Changing a nanobody one residue at a time against a Prevotella sigma factor

The target is an RNA polymerase sigma factor from Prevotella, possibly a single domain of it. Sigma factors guide bacterial RNA polymerase to the start of genes. The binder is a nanobody, a small single-domain antibody fragment.

Target sequence: MQASDFKQLFLPCHRKLFSVAYRLMGNVQAAEDLVQETFLKLWMQRDKMGTVDHPEAYSITVLRRLFYDKMRTGRLQEVDKDVGTLQVSSSQNISRQLEQADEYQRVRQMIVSLPEPQASIMLMRDVEDRSYEEVSIETGLTEVNIRSILSRARKKIREQIKAMRYDKD
Starting nanobody: EVQLVESGGGVVQPGGSLRLSCAASGSISSNNLMAWYRQAPGKQRELVALIDSSGDTLSADSVKGRFTISRVNAKDTVYLQMNSLRPEDTALYYCYMLSESGGEYPSYWGQGTLVTVSS

Residue numbers simply count along each chain, not by an antibody numbering scheme.

The site lies mostly on helices of the target. Its middle is greasy, built around Leu40, Trp43 and Met44, and charged residues surround it, among them Lys7, Glu37, Lys41 and Arg46. In the starting model, the nanobody covers the middle with Leu33 from its first binding loop (CDR1), Leu50 and Leu58 from the second (CDR2), and Tyr96, Leu98 and Tyr105 from the third (CDR3). Around them, the binder's Asp52 and Asp56 pair with target Arg46, and its Asp61 pairs with target Lys7.

The structures and the binding outcomes in this document are all computational predictions; none has been measured in an experiment. Each design makes one mutation in the incumbent, the best design so far, and replaces it only if it ranks better.

1. What does a negative charge do at Asn32 in CDR1, as in N32D? The design ranks far worse than the incumbent, which stays the starting nanobody. Asn32 sits at the edge of the interface, with only a slight contact to target Met44. With Asp32, the model settles on no reliable placement at the site. A charged group is probably a poor neighbor for a greasy methionine, though so slight a contact doesn't fully explain so large a drop.

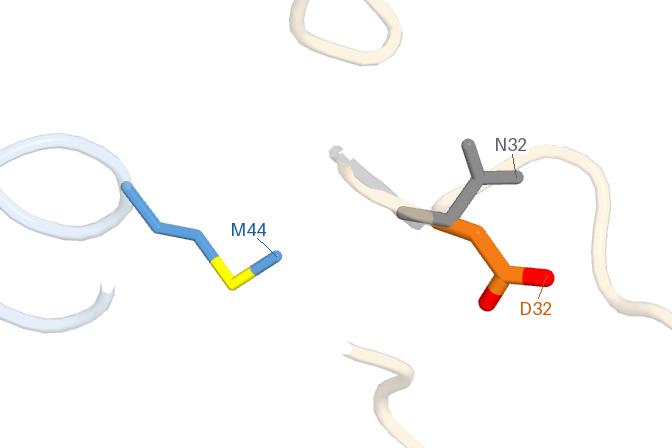
N32D in close-up, with the old side chain in gray, the new one in orange and target residue Met44 in blue. Throughout, dashed lines are the polar contacts of just the one model drawn; the text goes by what most predictions agree on, which may be fewer bonds.

2. What if the proline at position 106, late in CDR3, becomes leucine (P106L)? This design scores above the incumbent and takes its place, so Leu106 is carried forward. Pro106 hardly meets target Arg75, whereas Leu106 packs against it. Nearby contacts shift too: the binder's Tyr37 gains a hydrogen bond to target Gln36 and Leu98 reaches Glu37, while Tyr96 loses its contacts with Glu37 and Leu98 leaves Lys41. The likely gain is leucine's larger greasy side chain, which offers the arginine more to pack against.

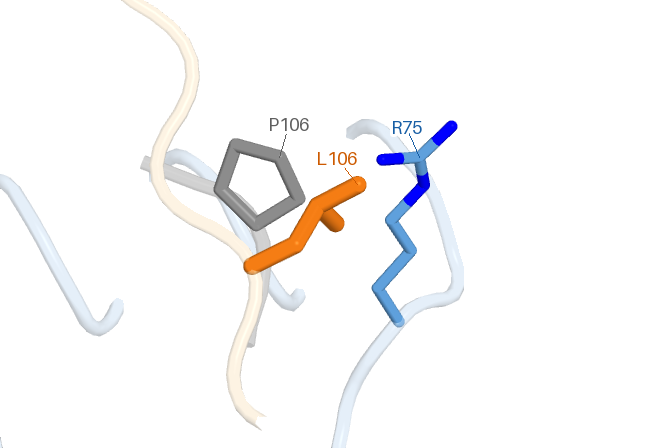
P106L in close-up, with target residue Arg75.

3. How does proline fare in place of Leu98, in the middle of CDR3 (L98P)? The calculation strongly disfavors it, and the incumbent with Leu106 stays. Leu98 packs on target Glu37, Leu40 and Met44, right at the greasy center. With Pro98, the predicted complex loses any dependable arrangement. Proline is smaller than leucine and probably fills this spot poorly.

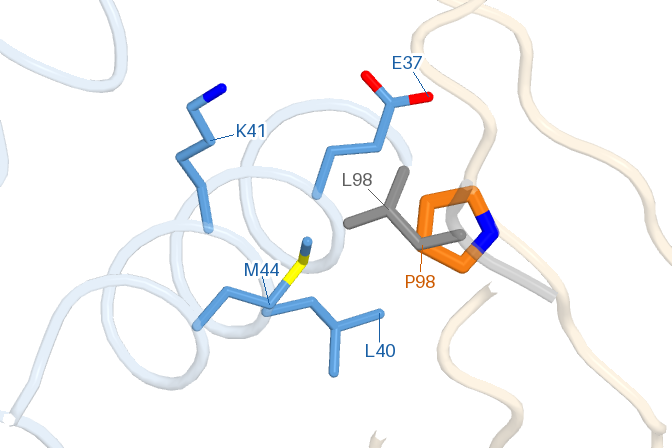
L98P in close-up, with target residues Glu37, Leu40, Lys41 and Met44.

4. Can Ser59 in CDR2 turn greasy, as in S59I? It makes next to no difference, and the incumbent is kept. Ser59 meets target Lys7 through a hydrogen bond from its backbone, and Ile59 makes the same bond. The binder's Tyr37 does lose its hydrogen bond to target Gln36, without a visible cost in the ranking. Since the contact at position 59 belongs to the backbone, the side chain probably matters little.

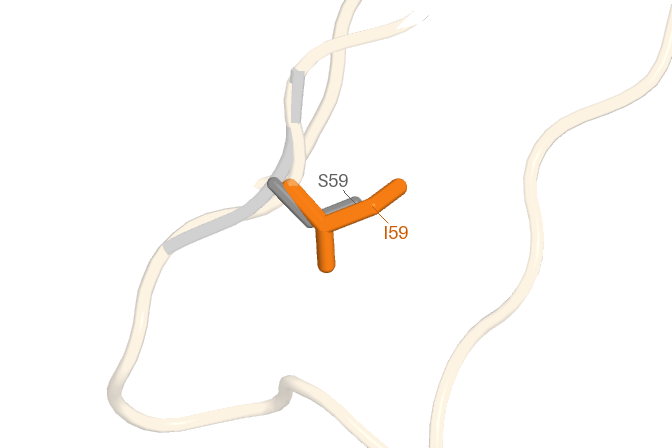
S59I in close-up, where no target residue is near enough to be drawn.

5. Does Asp52 in CDR2 need its charge, or will a small polar residue do (D52T)? The threonine design falls far below the incumbent, which remains. Asp52 forms a salt bridge with target Arg46 and a hydrogen bond to Trp43; Thr52 keeps only a faint touch on Trp43. Elsewhere, Tyr37 loses its bond to target Gln36, and Leu58 loses its packing on Phe6 and Lys7. Threonine has no charge to offer an arginine, which is the likeliest reason for the drop.

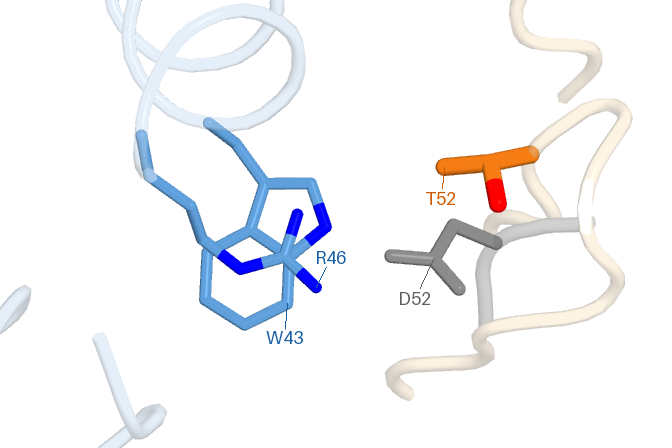
D52T in close-up, with target residues Trp43 and Arg46.

6. And if the charge at position 52 is reversed, as in D52K? That too ranks far worse, so the incumbent still holds. The salt bridge with target Arg46 and the hydrogen bond to Trp43 have no replacement, because the model finds no trustworthy position for the binder. Lysine and arginine are both positive, so repulsion probably takes the place of attraction.

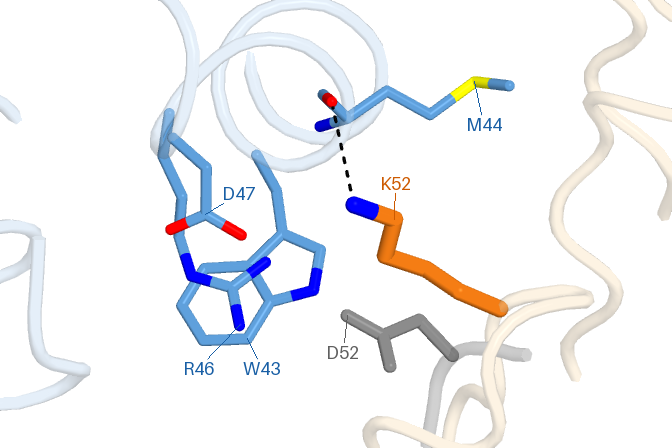
D52K in close-up, with target residues Trp43, Met44, Arg46 and Asp47.

7. What does an aromatic ring do at position 98, as in L98F? It is favored by the calculation, and the design becomes the new incumbent, carrying both Leu106 and Phe98. Phe98 keeps leucine's contacts with target Glu37, Leu40 and Met44 and adds Lys41. Around it, the binder's Tyr105 now packs on Leu66 and Ser107 bonds to Glu37, while Leu33 lets go of Trp43 and Tyr37 loses its bond to Gln36. The bigger, flat ring probably covers more of the greasy center.

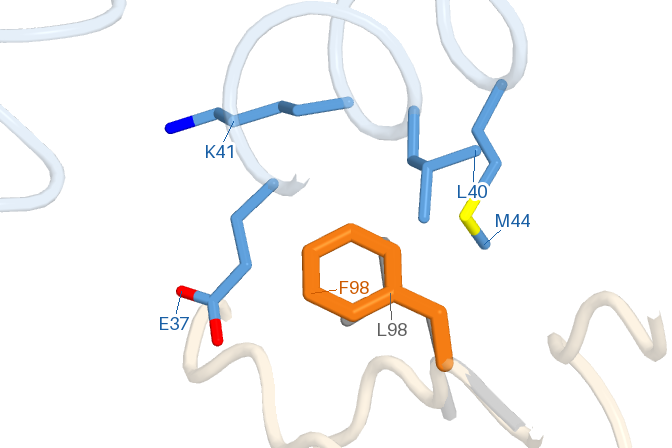
L98F in close-up, with target residues Glu37, Leu40, Lys41 and Met44.

8. Would a branched, non-aromatic side chain serve as well there (F98I)? The predicted ranking drops a long way, and Phe98 stays. Ile98 still packs on target Leu40 and Met44 but gives up Glu37 and Lys41. The binder also loses the salt bridge from Glu104 to target Arg75 and Tyr105's packing on Leu66. New contacts from the binder's Leu33 to Trp43, Tyr37 to Leu40 and Gln39 to target Gln29 don't make up for this. Isoleucine is smaller than phenylalanine and has no ring, which probably leaves the center less well covered.

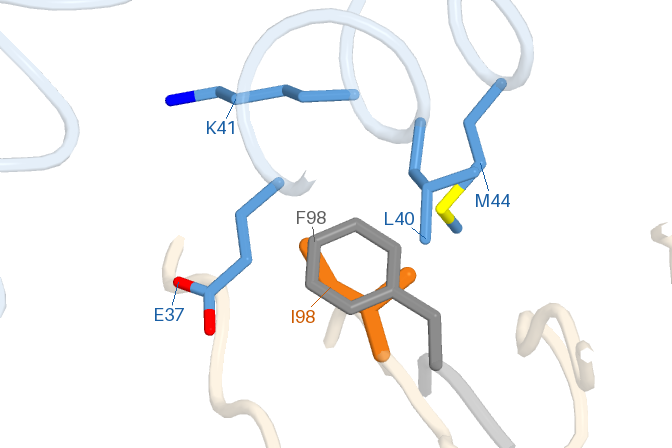
F98I in close-up, with target residues Glu37, Leu40, Lys41 and Met44.

9. Does S59I behave differently now that Phe98 is in place? It ranks level with the incumbent, so Ser59 is retained. The backbone hydrogen bond to target Lys7 is there with either residue, and no other contact changes. This fits the earlier reading that the side chain at position 59 has little to do with the target.

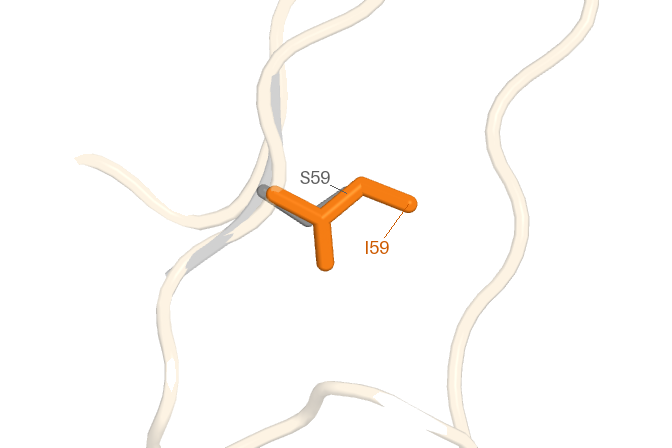
S59I beside Phe98 in close-up, where no target residue is near enough to be drawn.

10. Is there room for a longer greasy side chain at position 58 in CDR2 (L58M)? The two designs are hard to tell apart, and the incumbent stays. Leu58 packs on target Phe6, Lys7 and Trp43; Met58 keeps all three and adds Ala3. One more small contact is apparently worth little, perhaps because leucine already covers the main neighbors.

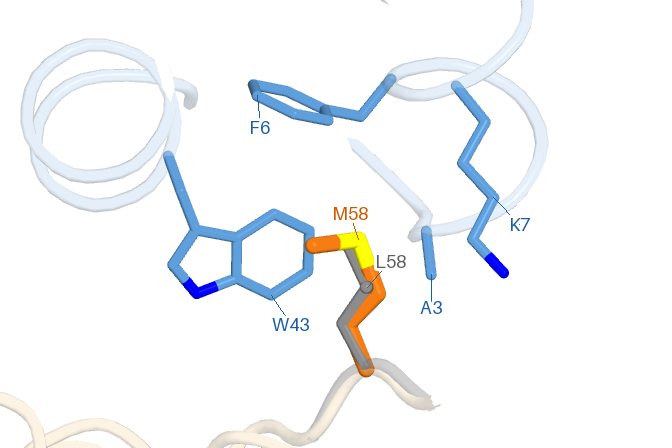
L58M in close-up, with target residues Ala3, Phe6, Lys7 and Trp43.

11. Can Leu33 in CDR1 be swapped for a polar residue of similar length, as in L33Q? The result is far worse than the incumbent, which is unchanged. Leu33 packs on target Leu40 and Met44, and Gln33 holds on to Met44 alone. Asp52 also loses its hydrogen bond to Trp43, while Leu58 gains Ala3. Glutamine's polar end is probably costly to bury against greasy residues.

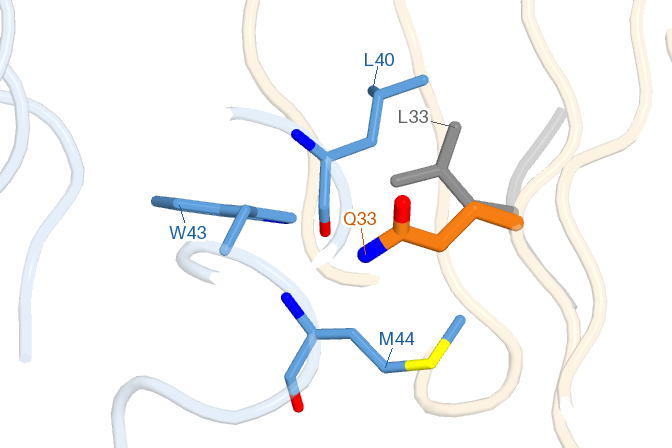
L33Q in close-up, with target residues Leu40, Trp43 and Met44.

12. Would an aromatic residue improve on Leu106 (L106Y)? It scores about the same, so leucine remains. Both side chains pack on target Arg75. With Tyr106, the backbone of the binder's Tyr105 also bonds to Arg75, but Glu104 comes close to target Asp69, another negative charge. Leucine and tyrosine both offer a sizeable surface to the arginine, which may be all this position needs.

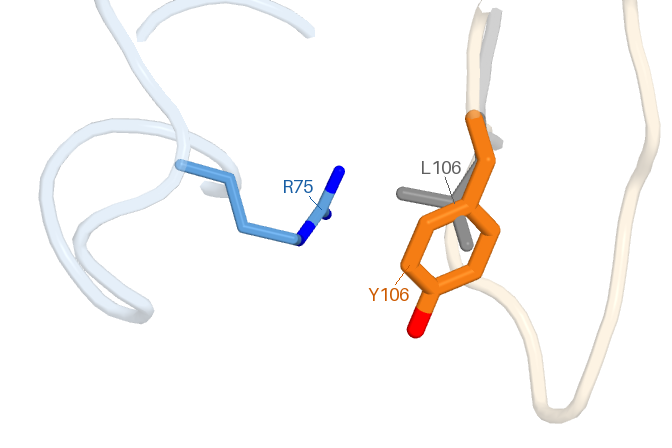
L106Y in close-up, with target residue Arg75.

13. If the charge at position 52 is kept but the side chain made longer, what happens (D52E)? Nothing much: the design ties with the incumbent, and Asp52 is kept. Glu52 preserves the salt bridge with target Arg46 and the hydrogen bond to Trp43, and it packs on Trp43 as well. Leu58 loses Phe6 and Lys7, while Asp56 no longer sits near the like charge of target Asp47. The shared negative charge probably explains why glutamate is tolerated where threonine and lysine are not.

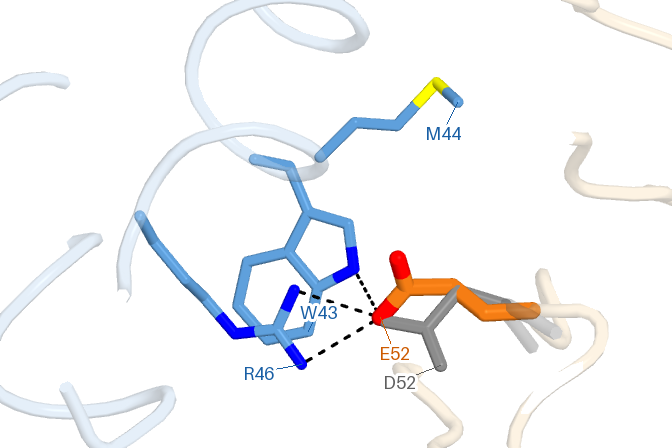
D52E in close-up, with target residues Trp43, Met44 and Arg46.

14. How much does the ring of Tyr96 in CDR3 contribute, judged by Y96T? Its removal leaves the ranking about where it was, and the incumbent stands. Tyr96 packs on target Leu40, and Thr96 has no lasting contact with the target. Leu58 picks up Ala3 and Ser107 packs on Glu37, which may offset the loss. Phe98 also covers Leu40, so the tyrosine may be partly redundant.

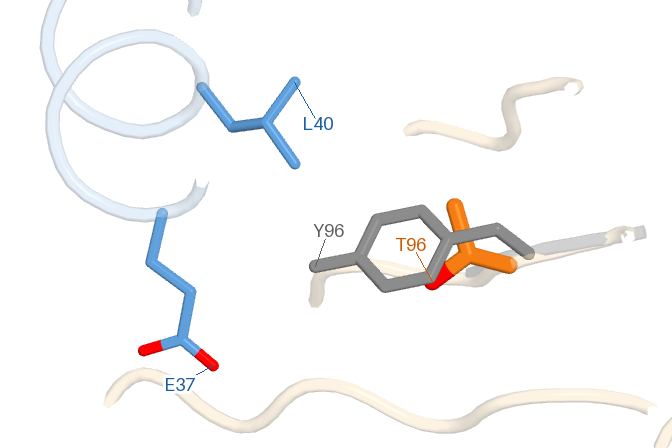
Y96T in close-up, with target residues Glu37 and Leu40.

15. What if the charge of Glu104 in CDR3 is flipped, as in E104R? The outcome is again near level, with no change of incumbent. Glu104 packs on target Arg75 and forms a salt bridge with it; Arg104 drops both and packs on Thr73 instead. Leu58 also loses Phe6. On contacts alone a penalty might be expected, and they don't explain why none appears.

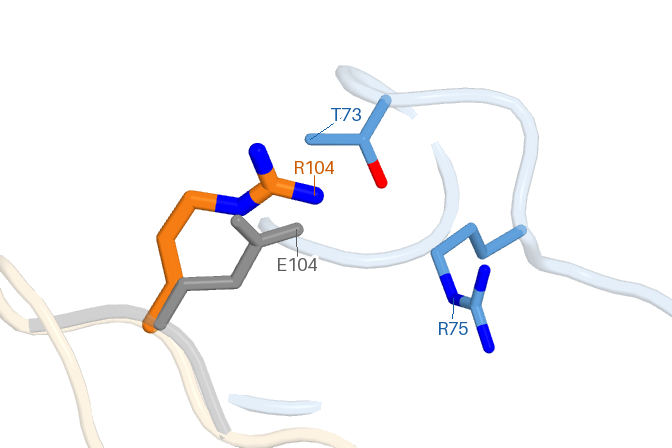
E104R in close-up, with target residues Thr73 and Arg75.

16. Can the side chain at position 59 be cut back almost to nothing (S59A)? The calculation sees no real difference, and Ser59 stays. Ala59 makes the same backbone hydrogen bond to target Lys7. Small or bulky, polar or greasy, the side chains placed here leave that bond alone.

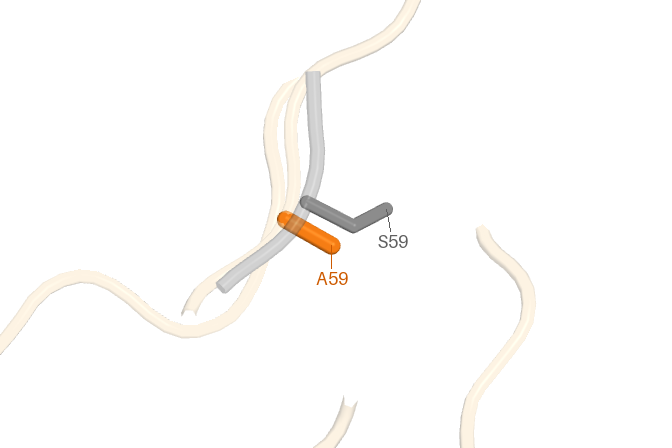
S59A in close-up, where no target residue is near enough to be drawn.

17. Does position 58 tolerate a shorter greasy residue, as in L58V? It does about as well as the incumbent, which is kept. Val58 holds target Trp43 but loses Phe6 and Lys7. The binder's Ser59 and Asp61 lose their bonds to Lys7, and its Lys64 moves close to that like charge; Asp56, in turn, is no longer near target Asp47. So many lost contacts would suggest a drop, and the model doesn't show why there is none.

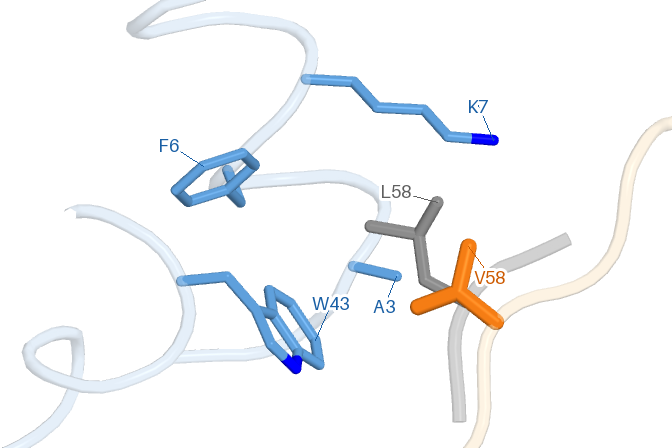
L58V in close-up, with target residues Ala3, Phe6, Lys7 and Trp43.

18. If a charge fares badly at position 32, does a greasy residue do better against the incumbent (N32I)? It ranks worse, though not by the wide margin seen with aspartate, and Asn32 stays. Ile32 has no steady contact with the target, not even the slight one Asn32 has with Met44. Elsewhere Tyr37 bonds to target Gln36 and Leu58 reaches Ala3, so the contacts give no clear reason for the decline.

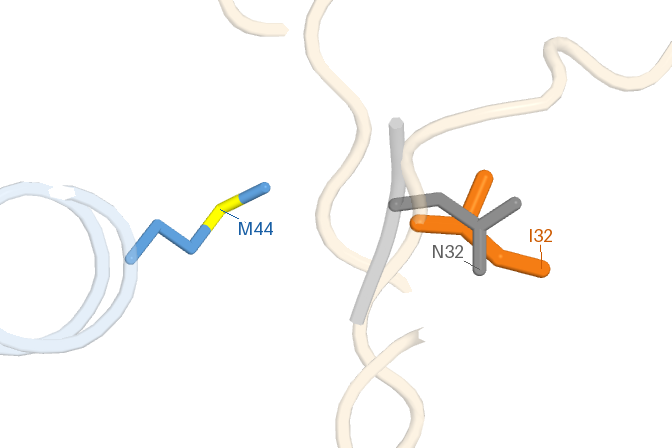
N32I in close-up, with target residue Met44.

The best design is therefore the starting nanobody with two mutations, P106L and L98F. It ranks far better than the start, although its predicted interface is only moderately confident.

Final nanobody: EVQLVESGGGVVQPGGSLRLSCAASGSISSNNLMAWYRQAPGKQRELVALIDSSGDTLSADSVKGRFTISRVNAKDTVYLQMNSLRPEDTALYYCYMFSESGGEYLSYWGQGTLVTVSS

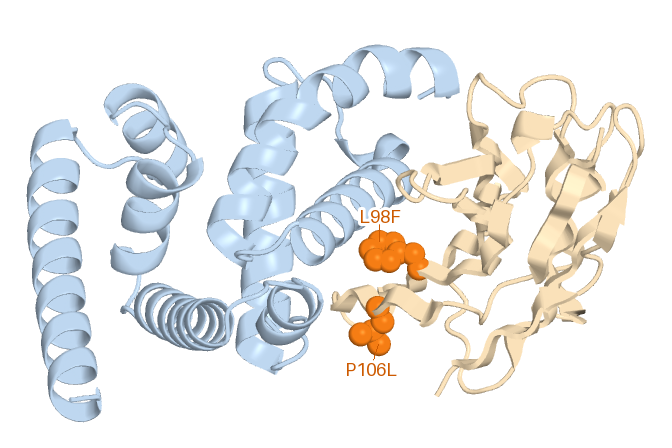
The whole final complex, with the target in pale blue, the nanobody in pale orange and the side chains of Leu106 and Phe98 as orange spheres.

What does this target want from a binder? Above all, the predictions favor a greasy center facing target Leu40 and Met44. At position 98 they prefer phenylalanine to leucine, while proline and isoleucine do far worse than the residues they replace. Leucine and isoleucine are much the same size, so shape may count as well as bulk. Position 33 also appears to need a greasy side chain, though glutamine is the only alternative tried.

Next comes a negative charge at position 52, facing target Arg46. Aspartate and glutamate rank alike, while threonine and lysine fall far behind. At position 106, leucine is favored over proline, and tyrosine matches leucine, so a side chain that can pack on target Arg75 seems to be enough.

Other positions are more forgiving. Position 58 accepts leucine, methionine or valine, all greasy. Position 59 accepts serine, alanine or isoleucine, since its contact with target Lys7 comes from the backbone. Threonine at 96 and arginine at 104 cost little in the calculation, a reminder that a contact visible in a model isn't always one the ranking depends on. Asn32 is best left alone: aspartate and isoleucine both rank worse, for reasons the contacts don't settle.

The predictions advise against polar or poorly fitting residues at the center and against losing the negative charge opposite Arg46. The binder's Leu50, Asp56, Asp61, Tyr105 and Ser107 also touch the target in the final model, but none was mutated, so their importance remains open.